Target, the bifunctional pyr operon transcriptional regulator/uracil phosphoribosyltransferase of a Bacteroidota bacterium: MVLMSEKRIARSLHRMAFEILEYAGDHDVMLIGINVRGYAVANLLNEFLMKVHPGKTKLIQMDAEEQVSRDQQVTVCEPGTVLVFVDDVIFSGLTLHRAMLRFPNLEDAQNVLVAALIDRGHRRLPIRADITGMHVPTKFDEHIRLRLQNHKPYEVELLPWPTNM

Starting design, a 68-residue minibinder: NNETPEERRQRNKRKIKKGAKELIEMYKDDGIIDEDLAEAFIKQADEATDEDSIGAVIRVLKRIEEFQ

Predicted complex (target, then binder):
């Protein structure tokens, strides 16, 4: 079942860029795309944000599943920057928690926001999206998949409960 | 380079208003709002003197979509 068409994804991300602008004012913004799909969402979100935001924007990808040695470093933000962690689908908050742990100076940020195209509402951790495209409460074994085409968000699907196996 | 702080603020306001009107048109083109409502929101964005007026339009658009 299709939850979001390509047009709805673009419209939603355009609106979400305005929500980011409300938090950021004229402060610089760093978008941190979580994994490949989070980065694809963040990249399109950044395109809309650049159209309306007076400050600078920066976009990075952060792979939440990567094991980080103590010698490897993630990007350190300049003080006063608004950080926006961007994911395609938030379920339990575990992916976001791991990504945030890899960011050593969160307390220096002007604000730390979480944006997601889809929020499923089944949190195990006290991490929720500040800015969402759509809230879709699902059963635990249902899942939502963002499809990419040419590295761009194309379609959001709700995958049904597995049939009897 | 020669832009005063006030000229920069005005350019930024025009940029934001343009973006808001583009978003309103997307909602109209996708059938979420009708042409009369889109015209009203565009007028509100054009007449906005602060971010709160534009933010109000954005929040109403989100709410309308949620009921569809």
């Amino acid at each position: 079942m299709v939850l979001m068409s390509e047009k709805r994804i673009a419209r939603s991300l355009h609106r979400m860029a305005f929500e980011i602008l409300e938090y950021a004012g004229d402060h610089d913004v760093m978008l941190i795309g979580i994994n490949v799909r989070g980065y694809a969402v963040a990249n399109l979100l950044n395109e809309f944000l650049m159209k309306v935001h007076p400050g600078k924007t920066k976009l990075i990808q952060m792979d939440a599943e990567e094991q980080v040695s103590r010698d490897q470093q993630v990007t350190v933000c300049e003080p006063g920057t608004v950080l926006v962690f961007v994911d395609d689908v938030i379920f339990s908050g575990l992916t976001l928690h791991r990504a945030m742990l890899r960011f050593p100076n969160l307390e220096d940020a002007q604000n730390v926001l979480v944006a997601a195209l889809i929020d499923r509402g089944h949190r195990r951790l006290p991490i929720r999206a500040d800015i969402t495209g759509m809230h879709v409460p699902t059963k635990f074994d249902e899942h939502i998949r963002l499809r990419l085409q040419n590295h761009k968000p194309y379609e959001v699907e709700l995958l049904p409960w597995p049939t009897n196996m | 380079n020669n832009e005063t702080p006030e000229e920069r603020r005005q350019r930024n306001k025009r940029k934001i208003k343009k973006g808001a009107k583009e978003l309103i048109e997307m909602y109209k083109d996708d059938g979420i709002i009708d042409e009369d409502l889109a015209e009203a929101f565009i007028k509100q964005a054009d007449e906005a003197t602060d971010e709160d007026s534009i933010g109000a339009v954005i929040r109403v658009l989100k709410r309308i979509e949620e009921f569809q």

The site follows a target helix bearing Arg8, Arg11, His14, Arg15, Phe18, Glu19, Leu21 and Glu22, and extends to a helix end and loop from Met50 to Pro54. The binder faces it with its first and third helices. Every structure and binding effect described here is predicted by computation, not measured. Substitutions are always in the binder, and each variant is built on, and compared with, the best design so far.

Q: Ile58, in the third helix, lies against the target's Arg15 and Phe18. What happens with tryptophan in its place?

A: Predicted affinity is far lower, and no reliable binding arrangement emerges. The large ring probably cannot fit where isoleucine does.

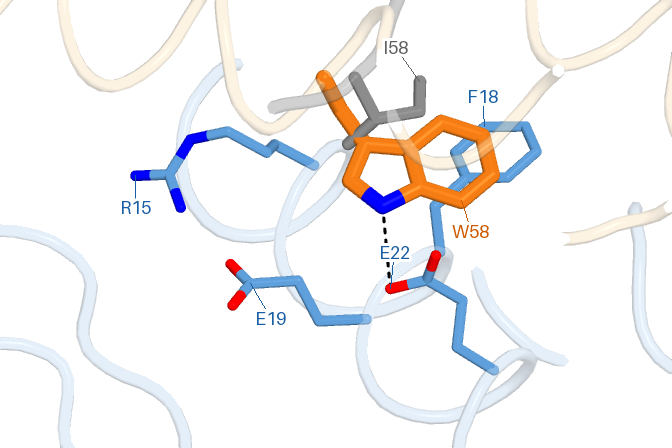
Tryptophan in place of Ile58 near the target's Arg15 and Phe18, with the old side chain gray, the new one orange and target residues blue. Only one of the repeated predictions is pictured each time, with dashes for its possible hydrogen bonds; a bond that most other predictions lack is treated as absent in the text.

Q: In the first helix, Lys15 touches the target's Lys51 and Val52 and hydrogen-bonds to its His53 backbone, while the binder's Glu22 grazes target His14 and Lys51. What about leucine in place of Lys15 and serine in place of Glu22?

A: The variant underperforms in silico. Leucine meets only target Val52, serine skims target His14, and other first-helix contacts disappear. That helix may sit less snugly, through either substitution.

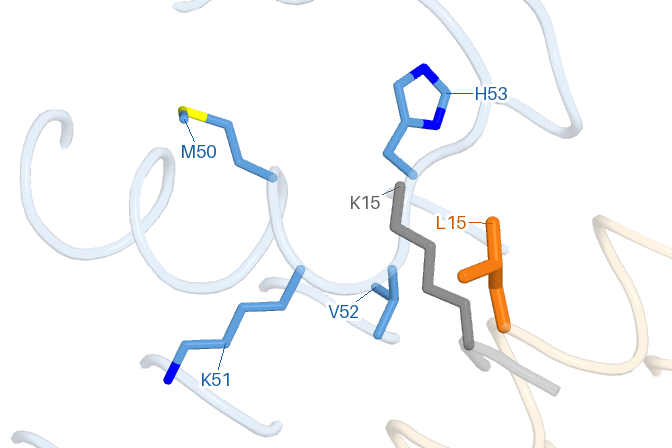
Leucine in place of Lys15, beside target residues Met50 to His53.

Q: Tyr27, in the first helix, rests on target Arg11 and hydrogen-bonds to target Arg15. Glu65, in the third, forms salt bridges with target Arg8 and Arg11. What if phenylalanine replaces both?

A: This is predicted to impair binding severely, leaving the binder's placement uncertain. A likely reason is that the arginines lose polar partners, a hydroxyl and a carboxylate.

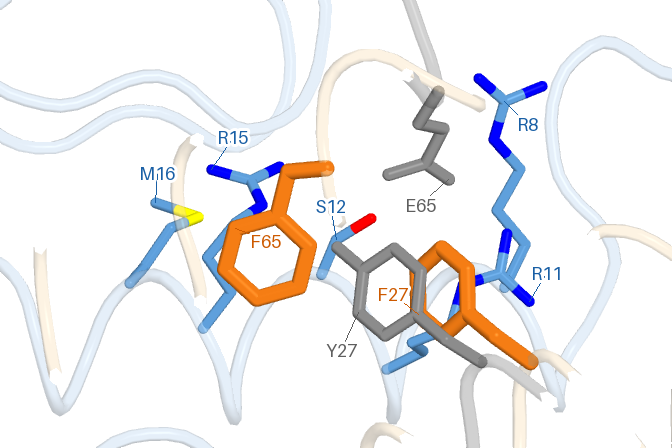
Phenylalanine in place of Tyr27 and Glu65, overlaid on the earlier design's pose near target Arg8, Arg11 and Arg15.

Q: The loop residue Ile32 touches target Arg11. Lys62, in the third helix, pairs with target Glu19 but lies against the like-charged target Arg15. How do tyrosine in place of Ile32 and glutamine in place of Lys62 fare?

A: They rank far lower, with no dependable model of the complex. The lost salt bridge or crowding by tyrosine may outweigh any relief from repulsion.

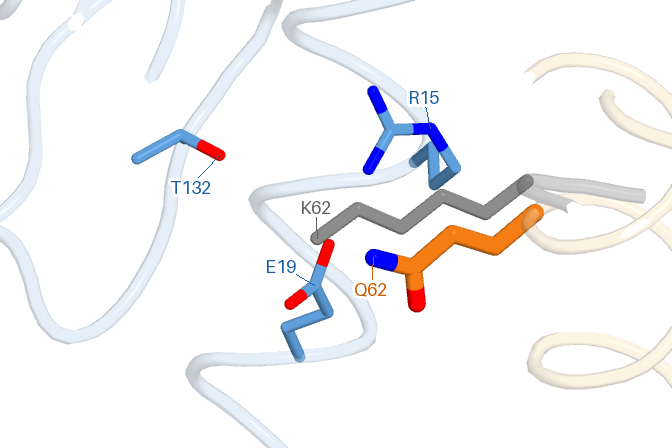
Glutamine in place of Lys62, near target Arg15 and Glu19.

Q: Lys15 contacts the target's Lys51 to His53, and Arg59, in the third helix, forms a salt bridge with target Glu22. What follows from arginine in place of Lys15 and methionine in place of Arg59?

A: Predicted affinity is about unchanged, and neither is kept. Arginine hydrogen-bonds to the backbone of target Met50, Lys51 and His53, while methionine leans on target Glu19. The new bonds may offset the lost bridge.

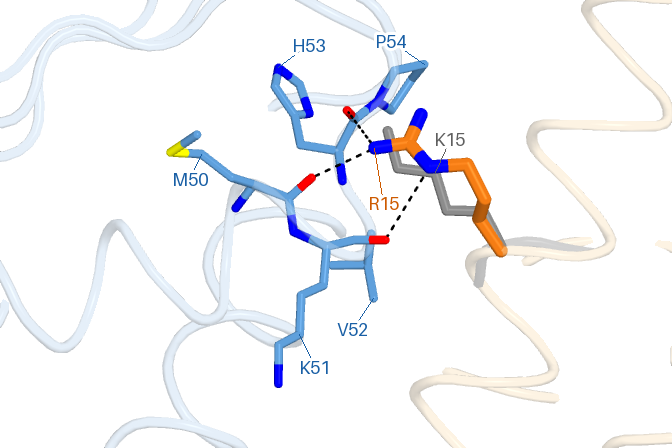
Arginine in place of Lys15, beside target residues Met50 to Pro54.

Q: Ala40, in the second helix, has no lasting contact with the target. What does lysine in its place do?

A: It outperforms alanine in silico and is carried forward. Lysine makes no steady contact either, so the contacts do not explain the gain.

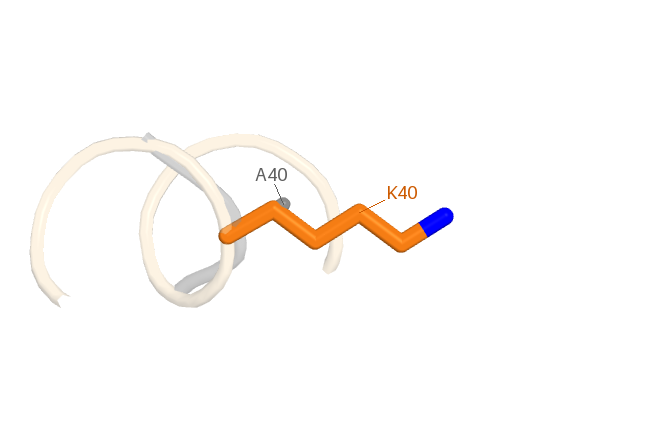
Lysine in place of Ala40, with no target residue close enough to draw.

Q: Asn12, in the first helix, touches target Pro54. How does phenylalanine in its place compare?

A: It ranks lower. The ring still meets target Pro54 but finds no new partner, so this edge of the site may offer too little shelter for a large hydrophobic group.

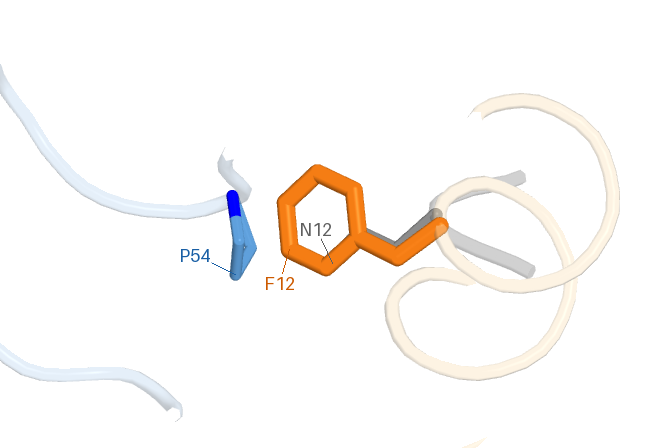
Phenylalanine in place of Asn12, next to target Pro54.

Q: Tyr27 lies on target Arg11 and hydrogen-bonds to target Arg15. What is the effect of glutamate in its place?

A: Predicted affinity falls sharply. Glutamate forms a salt bridge with target Arg11, but the bond to target Arg15 goes, and packing around target Phe18 shifts. Complementary charge apparently cannot replace tyrosine's ring and reach.

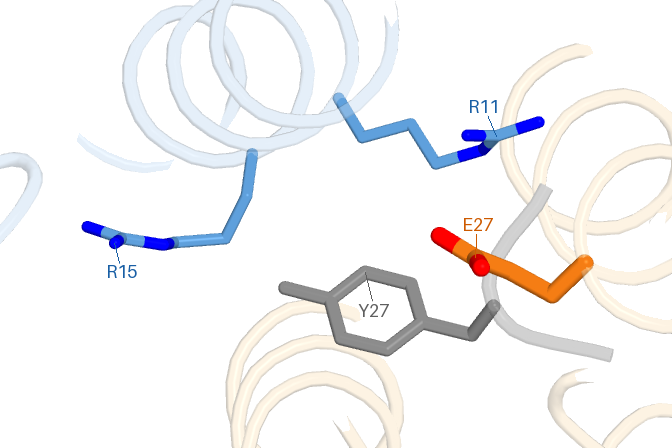
Glutamate in place of Tyr27, near target Arg11 and Arg15.

Q: Ile54, in the third helix, sits on target Phe18, and Glu65 pairs with target Arg8 and Arg11. What about glutamine in place of Ile54 and asparagine in place of Glu65?

A: The variant underperforms badly in silico and finds no convincing placement. It gives up both a hydrophobic contact and a negative charge, and either could be responsible.

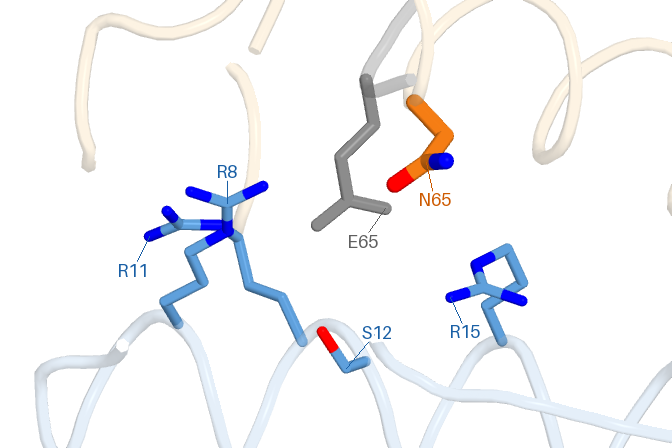
Asparagine in place of Glu65, near target Arg8, Arg11 and Arg15.

Q: In the best design so far, Lys15 touches target Val52 and hydrogen-bonds to the target's His53 backbone. What happens with proline in its place?

A: The variant ranks about level and is not kept. Proline only brushes target Lys51 and Val52, and some other first-helix contacts fade. Since proline also tends to disturb helices, this tolerance suggests that lysine's hydrogen bond is dispensable.

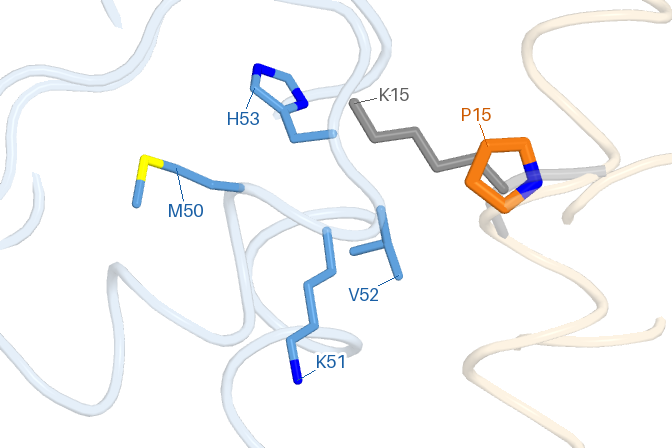
Proline in place of Lys15, beside target residues Met50 to His53.

Q: Lys15 reaches target Val52 and His53, while Gly55, in the third helix, grazes target Glu22. How do arginine in place of Lys15 and alanine in place of Gly55 fare?

A: The pair is predicted to improve binding, and both are carried forward. Arginine again bonds to the backbone of target Met50, Lys51 and His53, where a helix end typically exposes carbonyl oxygens. Alanine hardly meets the target but may steady its own helix. Their shares cannot be separated.

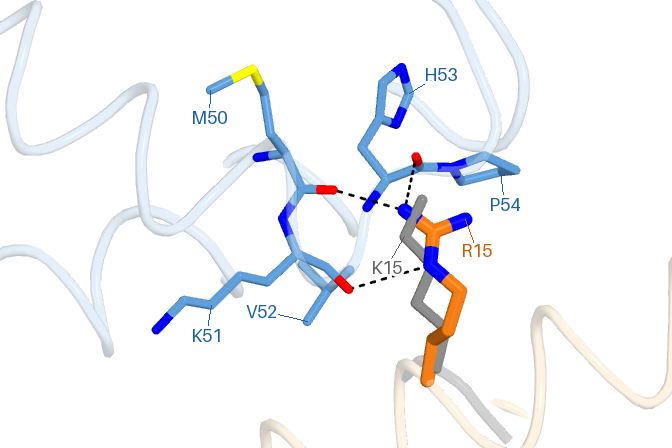
Arginine in place of Lys15, beside target residues Met50 to Pro54.

Q: The binder's Arg15 now holds those backbone bonds, and Leu61, in the third helix, makes no steady target contact. What about lysine in place of Arg15 and phenylalanine in place of Leu61?

A: Predicted affinity is lower. Lysine keeps the bonds to target Met50 and His53 but not Lys51, and phenylalanine finds no lasting partner. The binder's Tyr27 also loses its bond to target Arg15. These losses may outweigh contacts gained elsewhere.

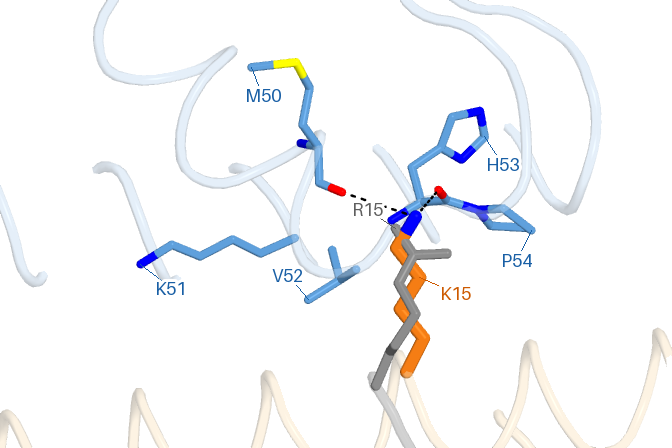
Lysine in place of the binder's Arg15, beside target residues Met50 to Pro54.

Q: Ala55 skims target Glu22, and Glu65 pairs with target Arg8 and Arg11. What follows from lysine in place of Ala55 and arginine in place of Glu65?

A: The variant ranks much lower, with no trustworthy bound structure. Positive charge facing the target's arginines probably repels them, though lysine may also crowd the interface.

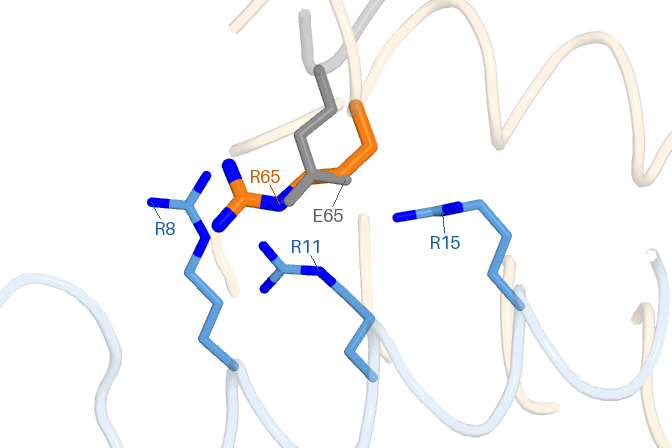
Arginine in place of Glu65, overlaid on the earlier design's pose near target Arg8, Arg11 and Arg15.

Q: Neither Gln44, in the second helix, nor Leu61 steadily touches the target. What do glutamate in place of Gln44 and phenylalanine in place of Leu61 do?

A: Predicted affinity is higher, and both are kept. Glutamate stays clear of the target, while phenylalanine now settles against target Arg15 and Phe18, partners that suit an aromatic ring. Nearby, the binder's Glu22 gains a salt bridge with target Lys51. The ring may help, but it also appeared in a lower-ranking variant, so its value seems to depend on context.

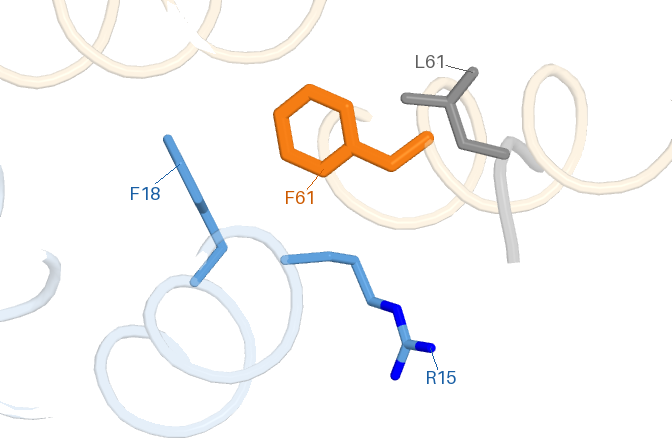
Phenylalanine in place of Leu61, near target Arg15 and Phe18.

Q: Val57, in the third helix, touches target Phe18. How does tryptophan in its place compare?

A: It makes little difference in silico, and valine stays. Tryptophan holds no steady target contact, so it may escape crowding by pointing away.

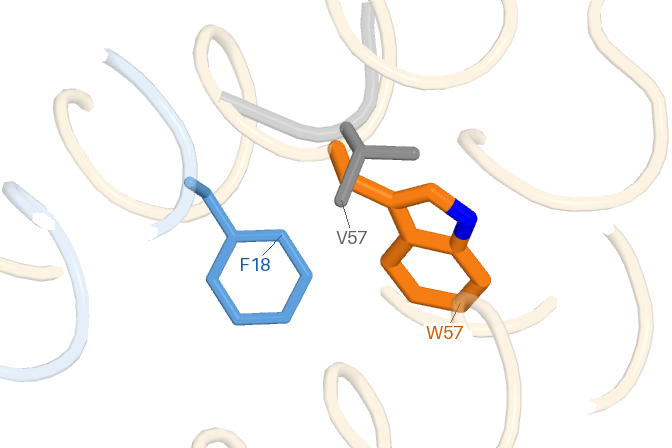
Tryptophan in place of Val57, near target Phe18.

Q: The binder's Arg15 bonds to the backbone of target Met50 and His53. Its terminal Gln68 touches target Arg8 and hydrogen-bonds to target Arg11. What if isoleucine replaces both?

A: This is predicted to impair binding greatly. Ile15 rests on target Val52 and Pro54, while Ile68 only grazes the arginines. Losing hydrogen bonds at both ends of the site is a plausible cause, although proline's earlier showing argues against blaming the bonds at position 15 alone.

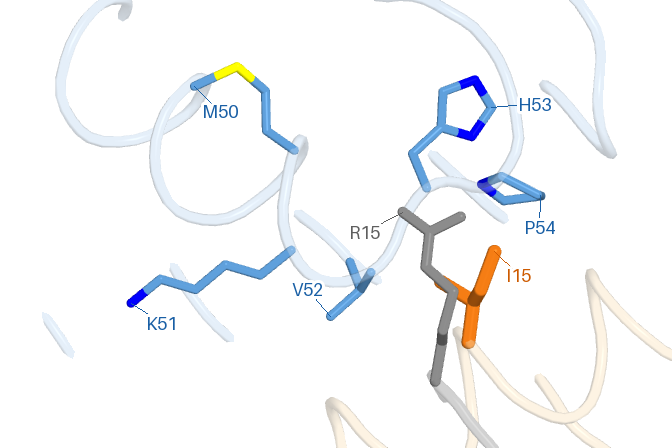
Isoleucine in place of the binder's Arg15, beside target residues Met50 to Pro54.

The best design overall carries Arg15, Lys40, Glu44, Ala55 and Phe61. It ranks far higher than the start, and its interface is predicted with confidence.

Final design: NNETPEERRQRNKRRIKKGAKELIEMYKDDGIIDEDLAEKFIKEADEATDEDSIAAVIRVFKRIEEFQ

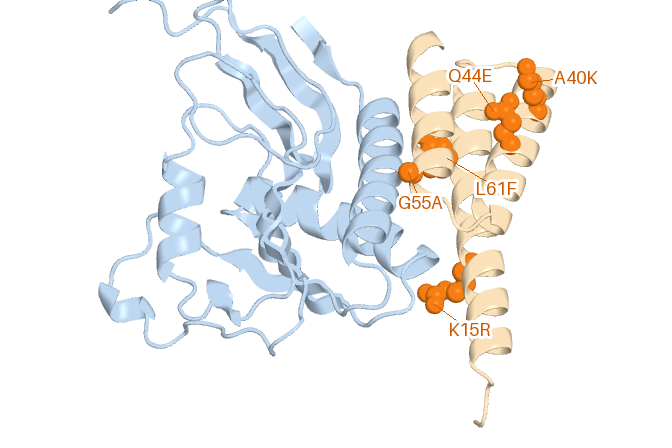
The final complex, with the target pale blue, the binder pale orange and side chains that differ from the start as orange spheres.

The predictions favor a close-fitting hydrophobic patch around target Phe18, Leu21 and His14, supplied by the binder's Ile16, Ala20, Leu23, Ile54, Val57, Ile58 and Phe61. For the target's arginines, they favor tyrosine at binder position 27, acidic side chains at 30 and 65, and glutamine at 68. In the final model, the binder's Asp30 pairs with target Lys7 and Arg11, Glu65 with target Arg15, and Lys62 with target Glu19. Arginine at binder position 15 suits the backbone around target Met50 to His53, though it is never tested alone.

The predictions argue against bulky rings at binder positions 12 and 58 and glutamate at 27. Less certainly, since other substitutions accompany them, they disfavor leucine or isoleucine at 15 and any loss of negative charge at 65.